# Substitutions in a minibinder against S-methyl-5-thioribose-1-phosphate isomerase

The binder covers a surface of helices and loops on S-methyl-5-thioribose-1-phosphate isomerase, where hydrophobic side chains lie among charged ones. All structures and outcomes here are computed predictions, not measurements.

Target sequence: MLSRLIKDIKTMDYQGANQIAIASLEYLKKTKLKDFEKVSKQLEAARPTAVVLHNCLEVIRKDKSINTINKLINQIKRARNQIGEKGSKLIKNNSKIMTHCHSGDALSIIKEVAKTKRIEVYATETEPKHQGIITAKELHALGIKVTVIEDPAAAYFMKDMDYVIVGCDAIRKEGVANKIGTYNLAILAKKFKKSFYMAGNTLKLDNRKKFEIEERPVKEVYAGKLKGIKVRNPAFDVTTYDLITRVITEKGVMTPANVKRLLR

Starting binder, 81 residues: GKAALIRHVKRLIRIATRSIKEVTKSLARHEKQLEAVEDAGDDPEREKALRLDVYTDQVELEALIERRASLRKKLAALRAS

Predicted structure:
């Protein structure tokens, strides 16, 4: 039911952009695109920064069919595997990798490397919703050595890392948007001369003029009352291209210049 | 050698299979608990926690199933060479 899907998109704040898009596509397939324009507006309003969903809906708008939906779902799933395969070739044996939040695209690289190489992962807990815990549990279930750290501890451990691998939510002309804290990791990686890789499929390319950084409920920062004190809770930040070593997509391991050409 | 690698891959498949069984049980338990809390409708914080538990189990299960499929392909390739 649409109301349940909207509620889940709004309240399951730990879901990644690809999962939100696939859930929405499955709903549209199940209902055979009934009331598409109305439904698509409601879906986009539930998570305005979900560029994958926006791009999928625009593709469907041009060719409203179940076949188009199936192709998009398959594209998202195939892209994740291709990102893992291409990105894994960058990672040396016996490496320490720092990651942030929970990204299927970023984790596909880590999981692919682990099939043939010994690696160790440091997962930031990712305030305020702790998506890094989901990452740690997933990697642990696969037998991959993982350590959870608090976000501020990233600077303490960065000198011992070989790579930083994170996902992305939107690839834009001004930079790459991802979960709040990603920009800090990019700065730290630059300071310590570590490779900083961002993973994302090409449905995350965002040509929209406006980009709103979502403010989430302030009680996520602190559950109690802060009388007379403003609280801010931006969900995303933007990493500038001068801090990004490569963007790993299904089209390849791309320099910032090459990925920006895909934007137009 | 090749025989040692085959034994190693077989061991990893057994571990993945056991883990799949364990997570499948955990998922079923969490899904039953979530259904009960949803039906009662009186504990929104527990409902939220259980939704996260179900989601986390689903993420783990998917990863394990994919890993076992990959290991099975590797084993078949080793036996064919």
């Amino acid at each position: 039911m649409l109301s349940r899907l909207i509620k889940d998109i709004k309240t399951m704040d730990y879901q990644g952009a690809n999962q939100i898009a696939i859930a929405s596509l499955e709903y549209l397939k199940k209902t055979k695109l009934k009331d598409f324009e109305k439904v698509s507006k409601q879906l986009e309003a539930a998570r305005p920064t979900a560029v994958v969903l926006h791009n999928c809906l625009e593709v469907i708008r041009k060719d409203k069919s179940i076949n188009t939906i199936n192709k998009l779902i398959n594209q998202i799933k195939r892209a994740r595997n291709q990102i893992g395969e291409k990105g894994s070739k960058l990672i040396k044996n016996n490496s320490k990798i720092m990651t942030h939040c929970h990204s299927g695209d970023a984790l596909s690289i880590i999981k692919e490397v682990a099939k043939t190489k010994r690696i160790e992962v440091y997962a930031t807990e990712t305030e305020p919703k702790h998506q890094g815990i989901i990452t740690a549990k997933e990697l642990h279930a696969l037998g991959i050595k993982v350590t959870v750290i608090e976000d501020p501890a990233a600077a303490y451990f960065m000198k011992d890392m070989d790579y930083v691998i994170v996902g992305c939510d939107a690839i834009r002309k001004e930079g790459v948007a991802n979960k709040i804290g990603t920009y800090n990791l990019a700065i730290l990686a630059k300071k310590f001369k570590k490779s900083f890789y961002m993973a994302g499929n090409t449905l995350k390319l965002d040509n929209r003029k406006k980009f709103e950084i979502e403010e989430r409920p302030v009680k996520e920062v602190y559950a109690g009352k802060l009388k007379g004190i403003k609280v801010r809770n931006p969900a995303f930040d933007v990493t500038t291209y001068d801090l990004i070593t490569r963007v790993i997509t299904e089209k390849g391991v791309m320099t910032p210049a090459n990925v920006k050409r895909l934007l137009r | 050698g090749k025989a040692a690698l085959i034994r190693h891959v077989k061991r990893l498949i057994r571990i993945a299979t056991r883990s799949i069984k364990e997570v499948t049980k955990s998922l079923a338990r969490h899904e039953k608990q979530l259904e009960a809390v949803e039906d009662a409708g009186d504990d929104p914080e527990r409902e939220k926690a259980l939704r996260l538990d179900v989601y986390t189990d689903q993420v783990e299960l998917e990863a394990l199933i994919e890993r076992r499929a990959s290991l099975r392909k590797k084993l078949a390739a080793l036996r064919a060479s």

At the start, the binder's second helix supplies most of the interface. Its L52 and Y55 lie against target Y14 and I134, its V59 meets target H102 and E138, and its A63, L64 and R67 gather around target L142.

## Trial 1

Q: Is the R51W variant predicted to bind more tightly or more loosely than the starting design?

A: Neither; it is predicted to bind about as well. In the second helix, binder R51 sits near the likewise positive target R4. Tryptophan removes that pairing and rests against target Y14 and Q15. However, binder L52 leaves target I134 and binder E60 leaves target K137 and A141, so gains and losses may cancel. The starting design remains the running best.

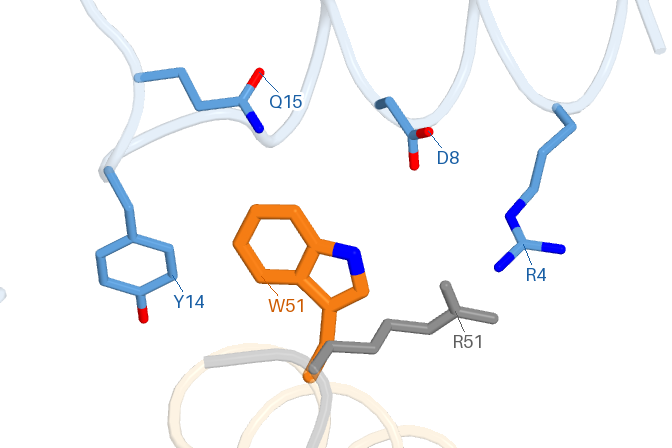
R51W, with the old side chain in gray, the new one in orange, and target R4, D8, Y14 and Q15 in blue. These views use one predicted model apiece and draw its polar contacts as dashes; the text counts only contacts that most of the models share.

## Trial 2

Q: Does L64M help or harm predicted binding?

A: Neither, really. Binder L64, in the second helix, touches target A141 and L142, whereas the more flexible methionine keeps only A141. Binder E66 and R67 gain contact with target L142 and G143 respectively, but the losses include polar links from binder E66 to target R80 and from binder S70 to target K115. The trade appears even, and leucine stays.

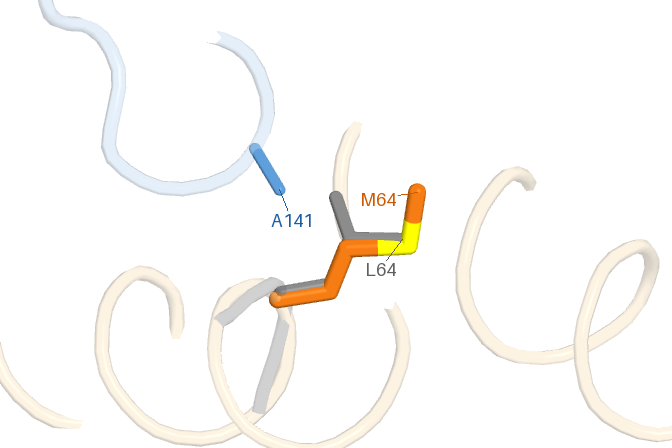
L64M beside target A141, with the old binder laid onto the new pose.

## Trial 3

Q: Can you tell whether R51V improves or worsens predicted binding?

A: It worsens the prediction greatly. Valine removes the positive charge near target R4, yet the binder can no longer be placed reliably. Since tryptophan is tolerated, the problem may be valine's short, beta-branched side chain, which has little reach and suits helices poorly. Arginine stays.

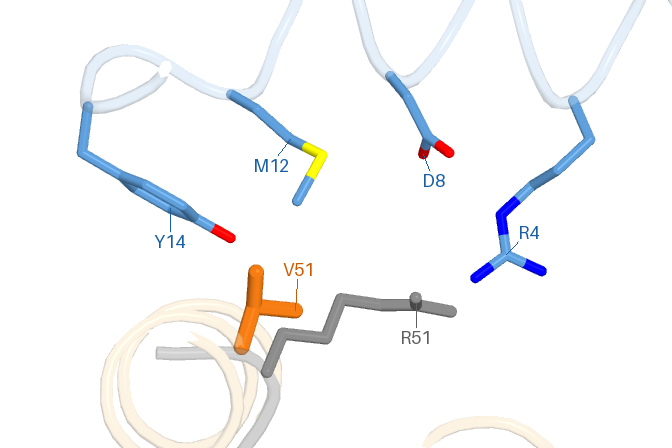
R51V with target R4, D8, M12 and Y14.

## Trial 4

Q: Should we expect V59Q to bind more tightly or more loosely than the running best?

A: Far more loosely, by prediction. Binder V59 lies midway along the binding face, against target H102 and E138. With glutamine, no dependable bound arrangement emerges. A longer, polar side chain may fit poorly where a compact, nonpolar one sits, and the substitution is dropped.

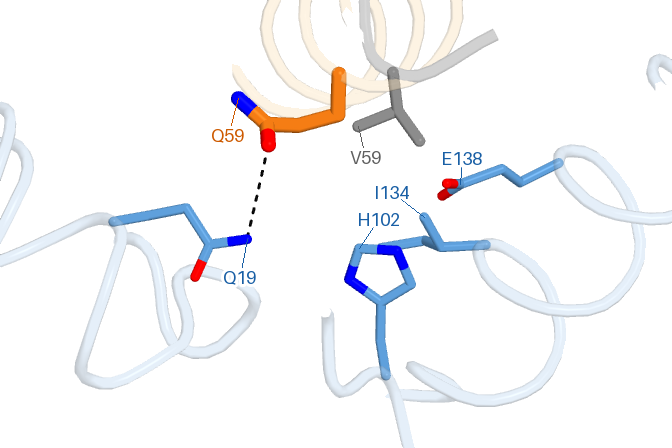
V59Q with target Q19, H102, I134 and E138.

## Trial 5

Q: Put plainly, does H8R help or harm predicted binding?

A: It helps greatly, and H8R enters the running best. Binder position 8 is in the first helix, where neither histidine nor arginine holds a consistent target contact in this comparison.

Elsewhere, binder R51 gains a backbone hydrogen bond to target Y14, binder E66 meets target L142, and binder K48 nears the like-charged target R216. Binder L52 loses target I134, and binder E60 loses target K137 and A141. Arginine favors helices more than histidine does and may steady the fold, but the contacts do not explain the gain.

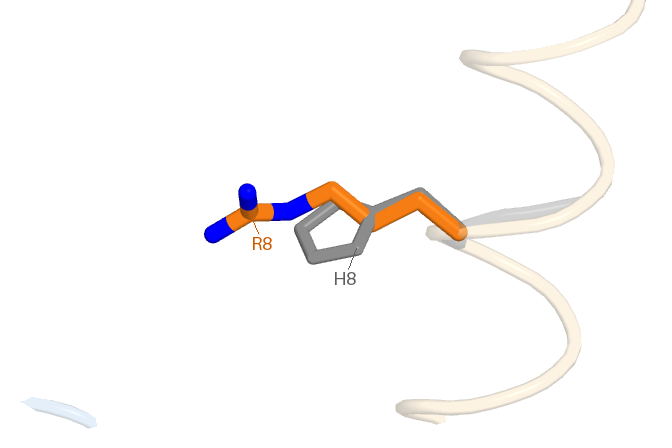
H8R, with the old binder laid onto the new pose and no target residue near enough to draw.

## Trial 6

Q: Does V59T improve or worsen modelled binding?

A: It worsens it sharply. In the running best, binder V59 nestles against target I134 and E138; with threonine, the binder's placement becomes uncertain. Threonine has nearly valine's shape but replaces a methyl with a hydroxyl, which suggests that this position needs nonpolar character. That also fits the glutamine result. Valine stays.

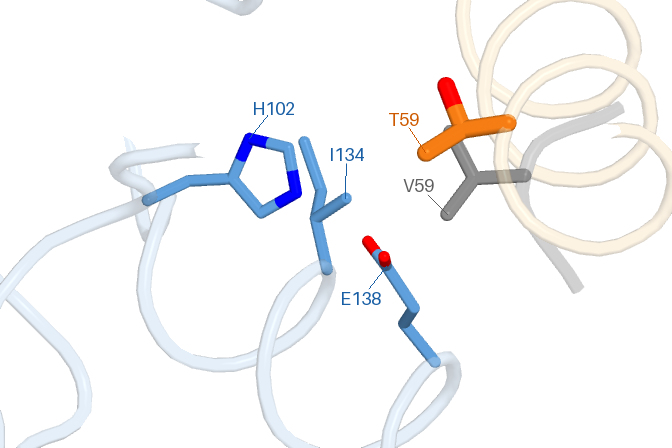
V59T with target H102, I134 and E138.

## Trial 7

Q: Is T56W+E66R predicted to bind more tightly or more loosely than the running best?

A: Much more loosely, and neither substitution is kept. Along the second helix, binder T56 touches target K137 and binder E66 touches target L142, but the variant finds no convincing placement. Tryptophan may crowd the target helix, while arginine may repel target R80, the glutamate's partner in the starting design. Because they change together, neither can be singled out.

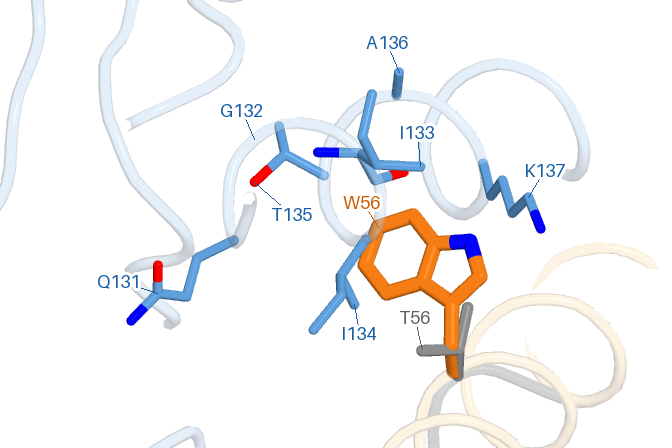
T56W beside target residues Q131 through K137, with the variant laid onto the earlier design's pose.

## Trial 8

Q: Is T56K expected to help or harm binding?

A: It harms predicted binding severely. Binder T56 rests against target K137, whereas lysine contacts target I134 instead. A new hydrogen bond from binder R67 to the backbone of target L142 does not make up the difference. A long, positive side chain plausibly suits the space beside target K137 poorly, through crowding or repulsion. Threonine stays.

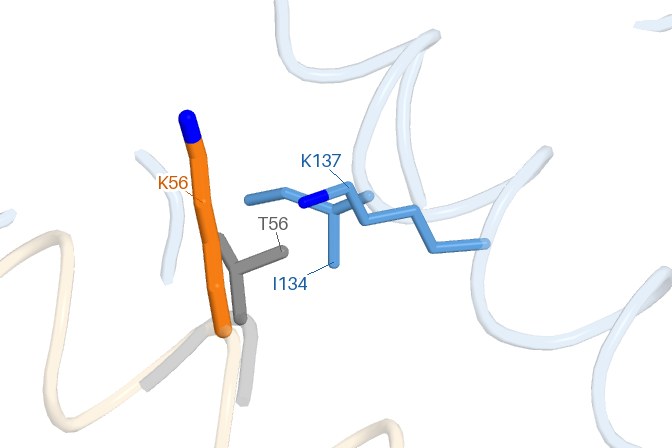
T56K with target I134 and K137.

## Trial 9

Q: Can you tell whether L52F improves or worsens predicted binding?

A: It improves it, and L52F joins H8R in the running best. Binder L52, in the second helix, touches only target Y14, while phenylalanine reaches both Y14 and I134. The larger aromatic ring probably covers this hydrophobic patch more fully. Next door, binder R51 gives up its backbone hydrogen bond to target Y14 and leans on target T11.

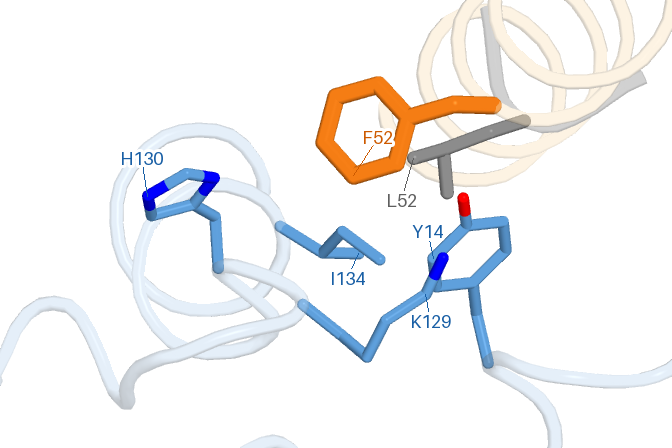
L52F with target Y14, K129, H130 and I134.

## Trial 10

Q: Is the V59Y variant modelled as binding more tightly or more loosely than the running best?

A: More loosely, though the predicted loss is milder than with glutamine or threonine. Binder V59 contacts target H102, I134 and E138. Tyrosine keeps H102 and I134, loses E138 and hydrogen-bonds to target Q19, while binder Y55 loses its own bond to Q19. Binder F52 gains target I133, and binder R51 loses target T11. The ring may preserve some nonpolar contact while being bulky enough to disturb its neighbors. Valine stays.

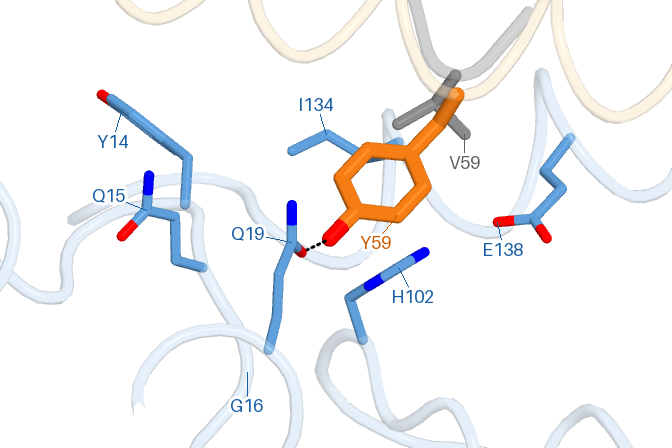
V59Y with nearby target residues, including Q19, H102, I134 and E138.

## Trial 11

Q: Does E60M+L64A help or harm predicted binding?

A: It helps greatly, and both substitutions enter the running best. In the second helix, binder E60 only grazes target K137 and A141, whereas methionine settles against K137, whose side chain has a long nonpolar stem. Binder L64 rests on target A141, whereas alanine just brushes target L142.

The binder also shifts, and its first helix engages: binder L5 meets target T116, and binder R8 hydrogen-bonds to the backbone of target A114 and K115. Binder R51 moves away from target T11 and the like-charged K7, and binder E66 leaves target L142. Less charge at position 60 and less bulk at 64 may permit this seating, but neither substitution can be credited alone.

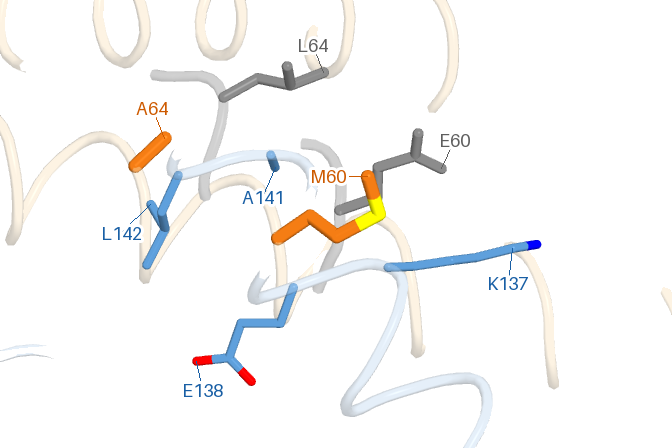
E60M+L64A with target K137, E138, A141 and L142.

## Trial 12

Q: Does E31Q improve or worsen computed binding?

A: Neither; it looks neutral. Binder position 31, in the first helix, has no lasting contact with the target as either glutamate or glutamine. Its charge seems to matter little, and the running best is unchanged.

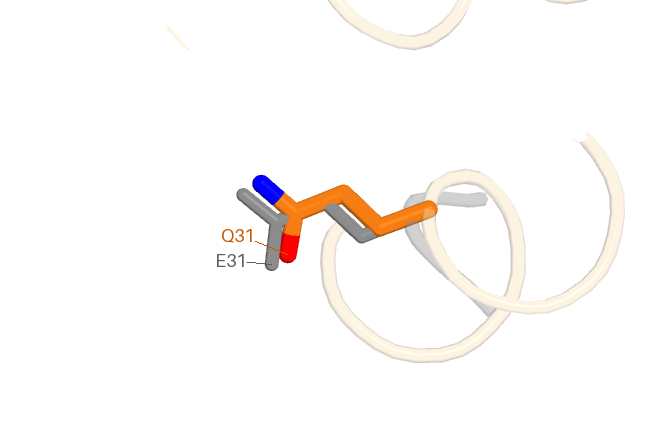
E31Q, with no target residue close enough to show.

## Trial 13

Q: Should we expect S70E to bind more tightly or more loosely than the running best?

A: Neither; predicted binding is about the same. Binder S70, late in the second helix, hydrogen-bonds to target K115. Glutamate lies along that lysine and forms a salt bridge with it, but binder K74 loses target K115 and binder I15 loses target L142. The charge pair may simply replace an adequate polar contact. Serine stays.

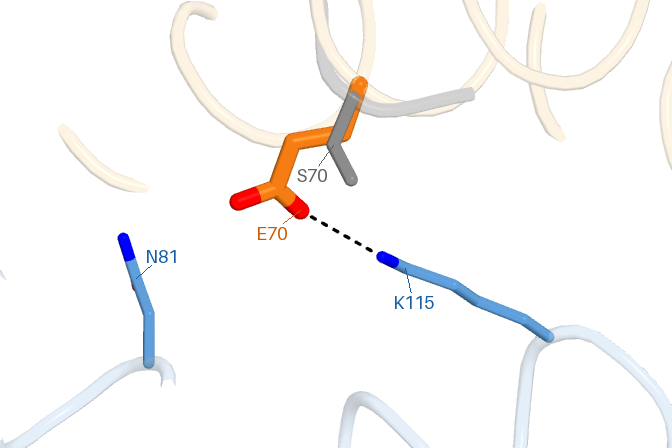
S70E with target N81 and K115.

## Trial 14

Q: Put plainly, does R51Y help or harm predicted binding?

A: Neither, really. Tyrosine removes binder R51's charge from beside target R4 but only skims target Y14. Binder K48 also moves away from the like-charged target K129, and binder K74 loses target K115. Together with the tryptophan and valine results, this suggests that size or helix compatibility matters more here than charge. Arginine stays.

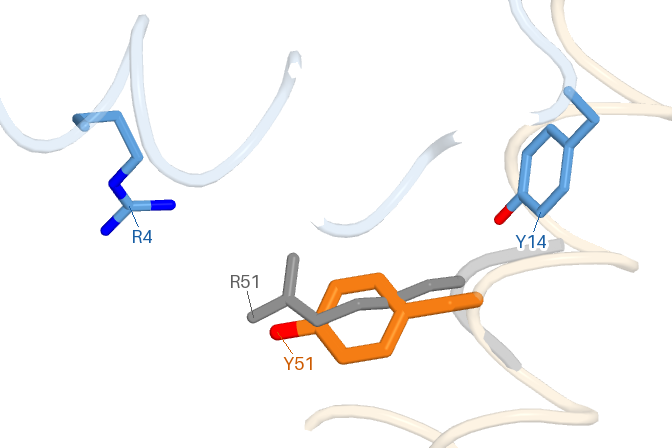
R51Y with target R4 and Y14.

## Trial 15

Q: Can you tell whether V37A+S70E improves or worsens predicted binding?

A: Neither; the pair looks neutral and is not kept. Binder position 37, in the first helix, makes no regular target contact as valine or alanine. Binder E70 again replaces serine's hydrogen bond with a salt bridge to target K115, while binder K74 loses touch with that lysine. The result matches S70E alone.

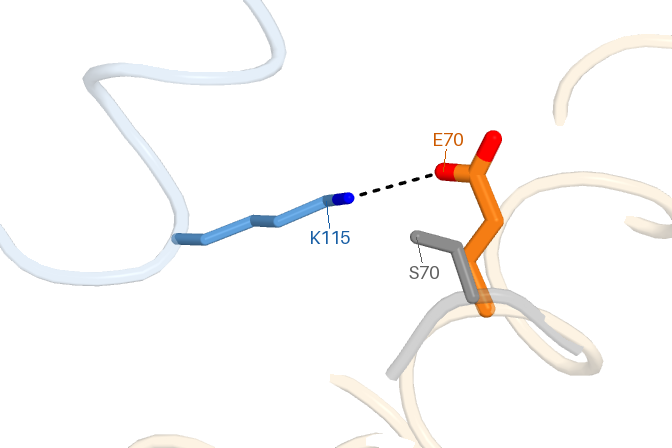
S70E beside target K115.

## Trial 16

Q: Is V37A alone predicted to bind more tightly or more loosely than the running best?

A: Neither; it is expected to bind about as well. Neither side chain at binder position 37 consistently reaches the target. Binder F52 picks up a contact with target H130 without evident benefit, so valine stays.

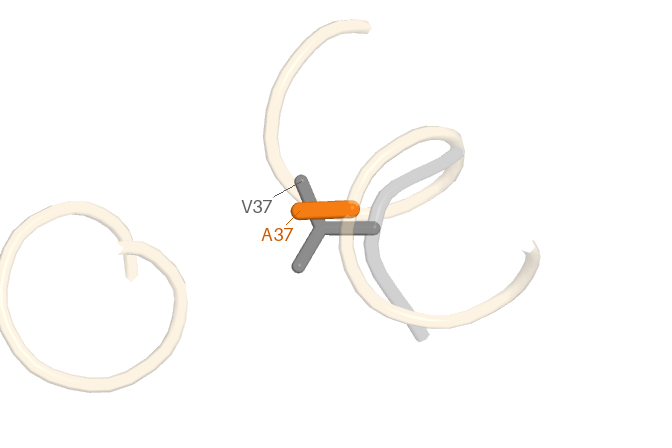
V37A, with no target residue near enough to appear.

## What this target wants from a binder

The overall best design carries H8R+L52F+E60M+L64A. It is predicted to bind far better than the start, with a confidently modelled interface.

Final sequence: GKAALIRRVKRLIRIATRSIKEVTKSLARHEKQLEAVEDAGDDPEREKALRFDVYTDQVMLEAAIERRASLRKKLAALRAS

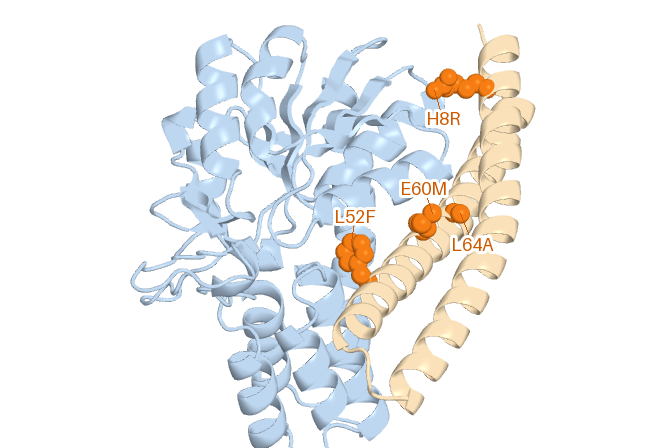
The whole final complex, with the target in pale blue, the binder in pale orange and the side chains that differ from the start as orange spheres.

The predictions favor a largely nonpolar core on the binder's second helix. Aromatic binder residues F52 and Y55 cover target Y14 and I134, and Y55 hydrogen-bonds to target Q19. Compact binder residues follow: T56 against target I134 and K137, V59 against target H102, I134 and E138, and A63 against target E138 and L142. Methionine at binder position 60 and alanine at 64 are favored as a pair.

They also favor arginine at binder position 8, which in the final design bonds to the backbone of target A114, K115 and K117. Nonpolar binder residues L5, L12 and I15 extend this first-helix contact over target T116, K115 and L142. At the polar edge, binder E66 pairs with target R80, and either serine or glutamate at binder position 70 serves target K115.

The predictions argue against polar or bulky replacements for binder V59, lysine at 56, the T56W+E66R pair, and valine at 51, where arginine and large aromatics are tolerated. They show no clear reward for simply adding a salt bridge at binder position 70 or removing the like charge at 51.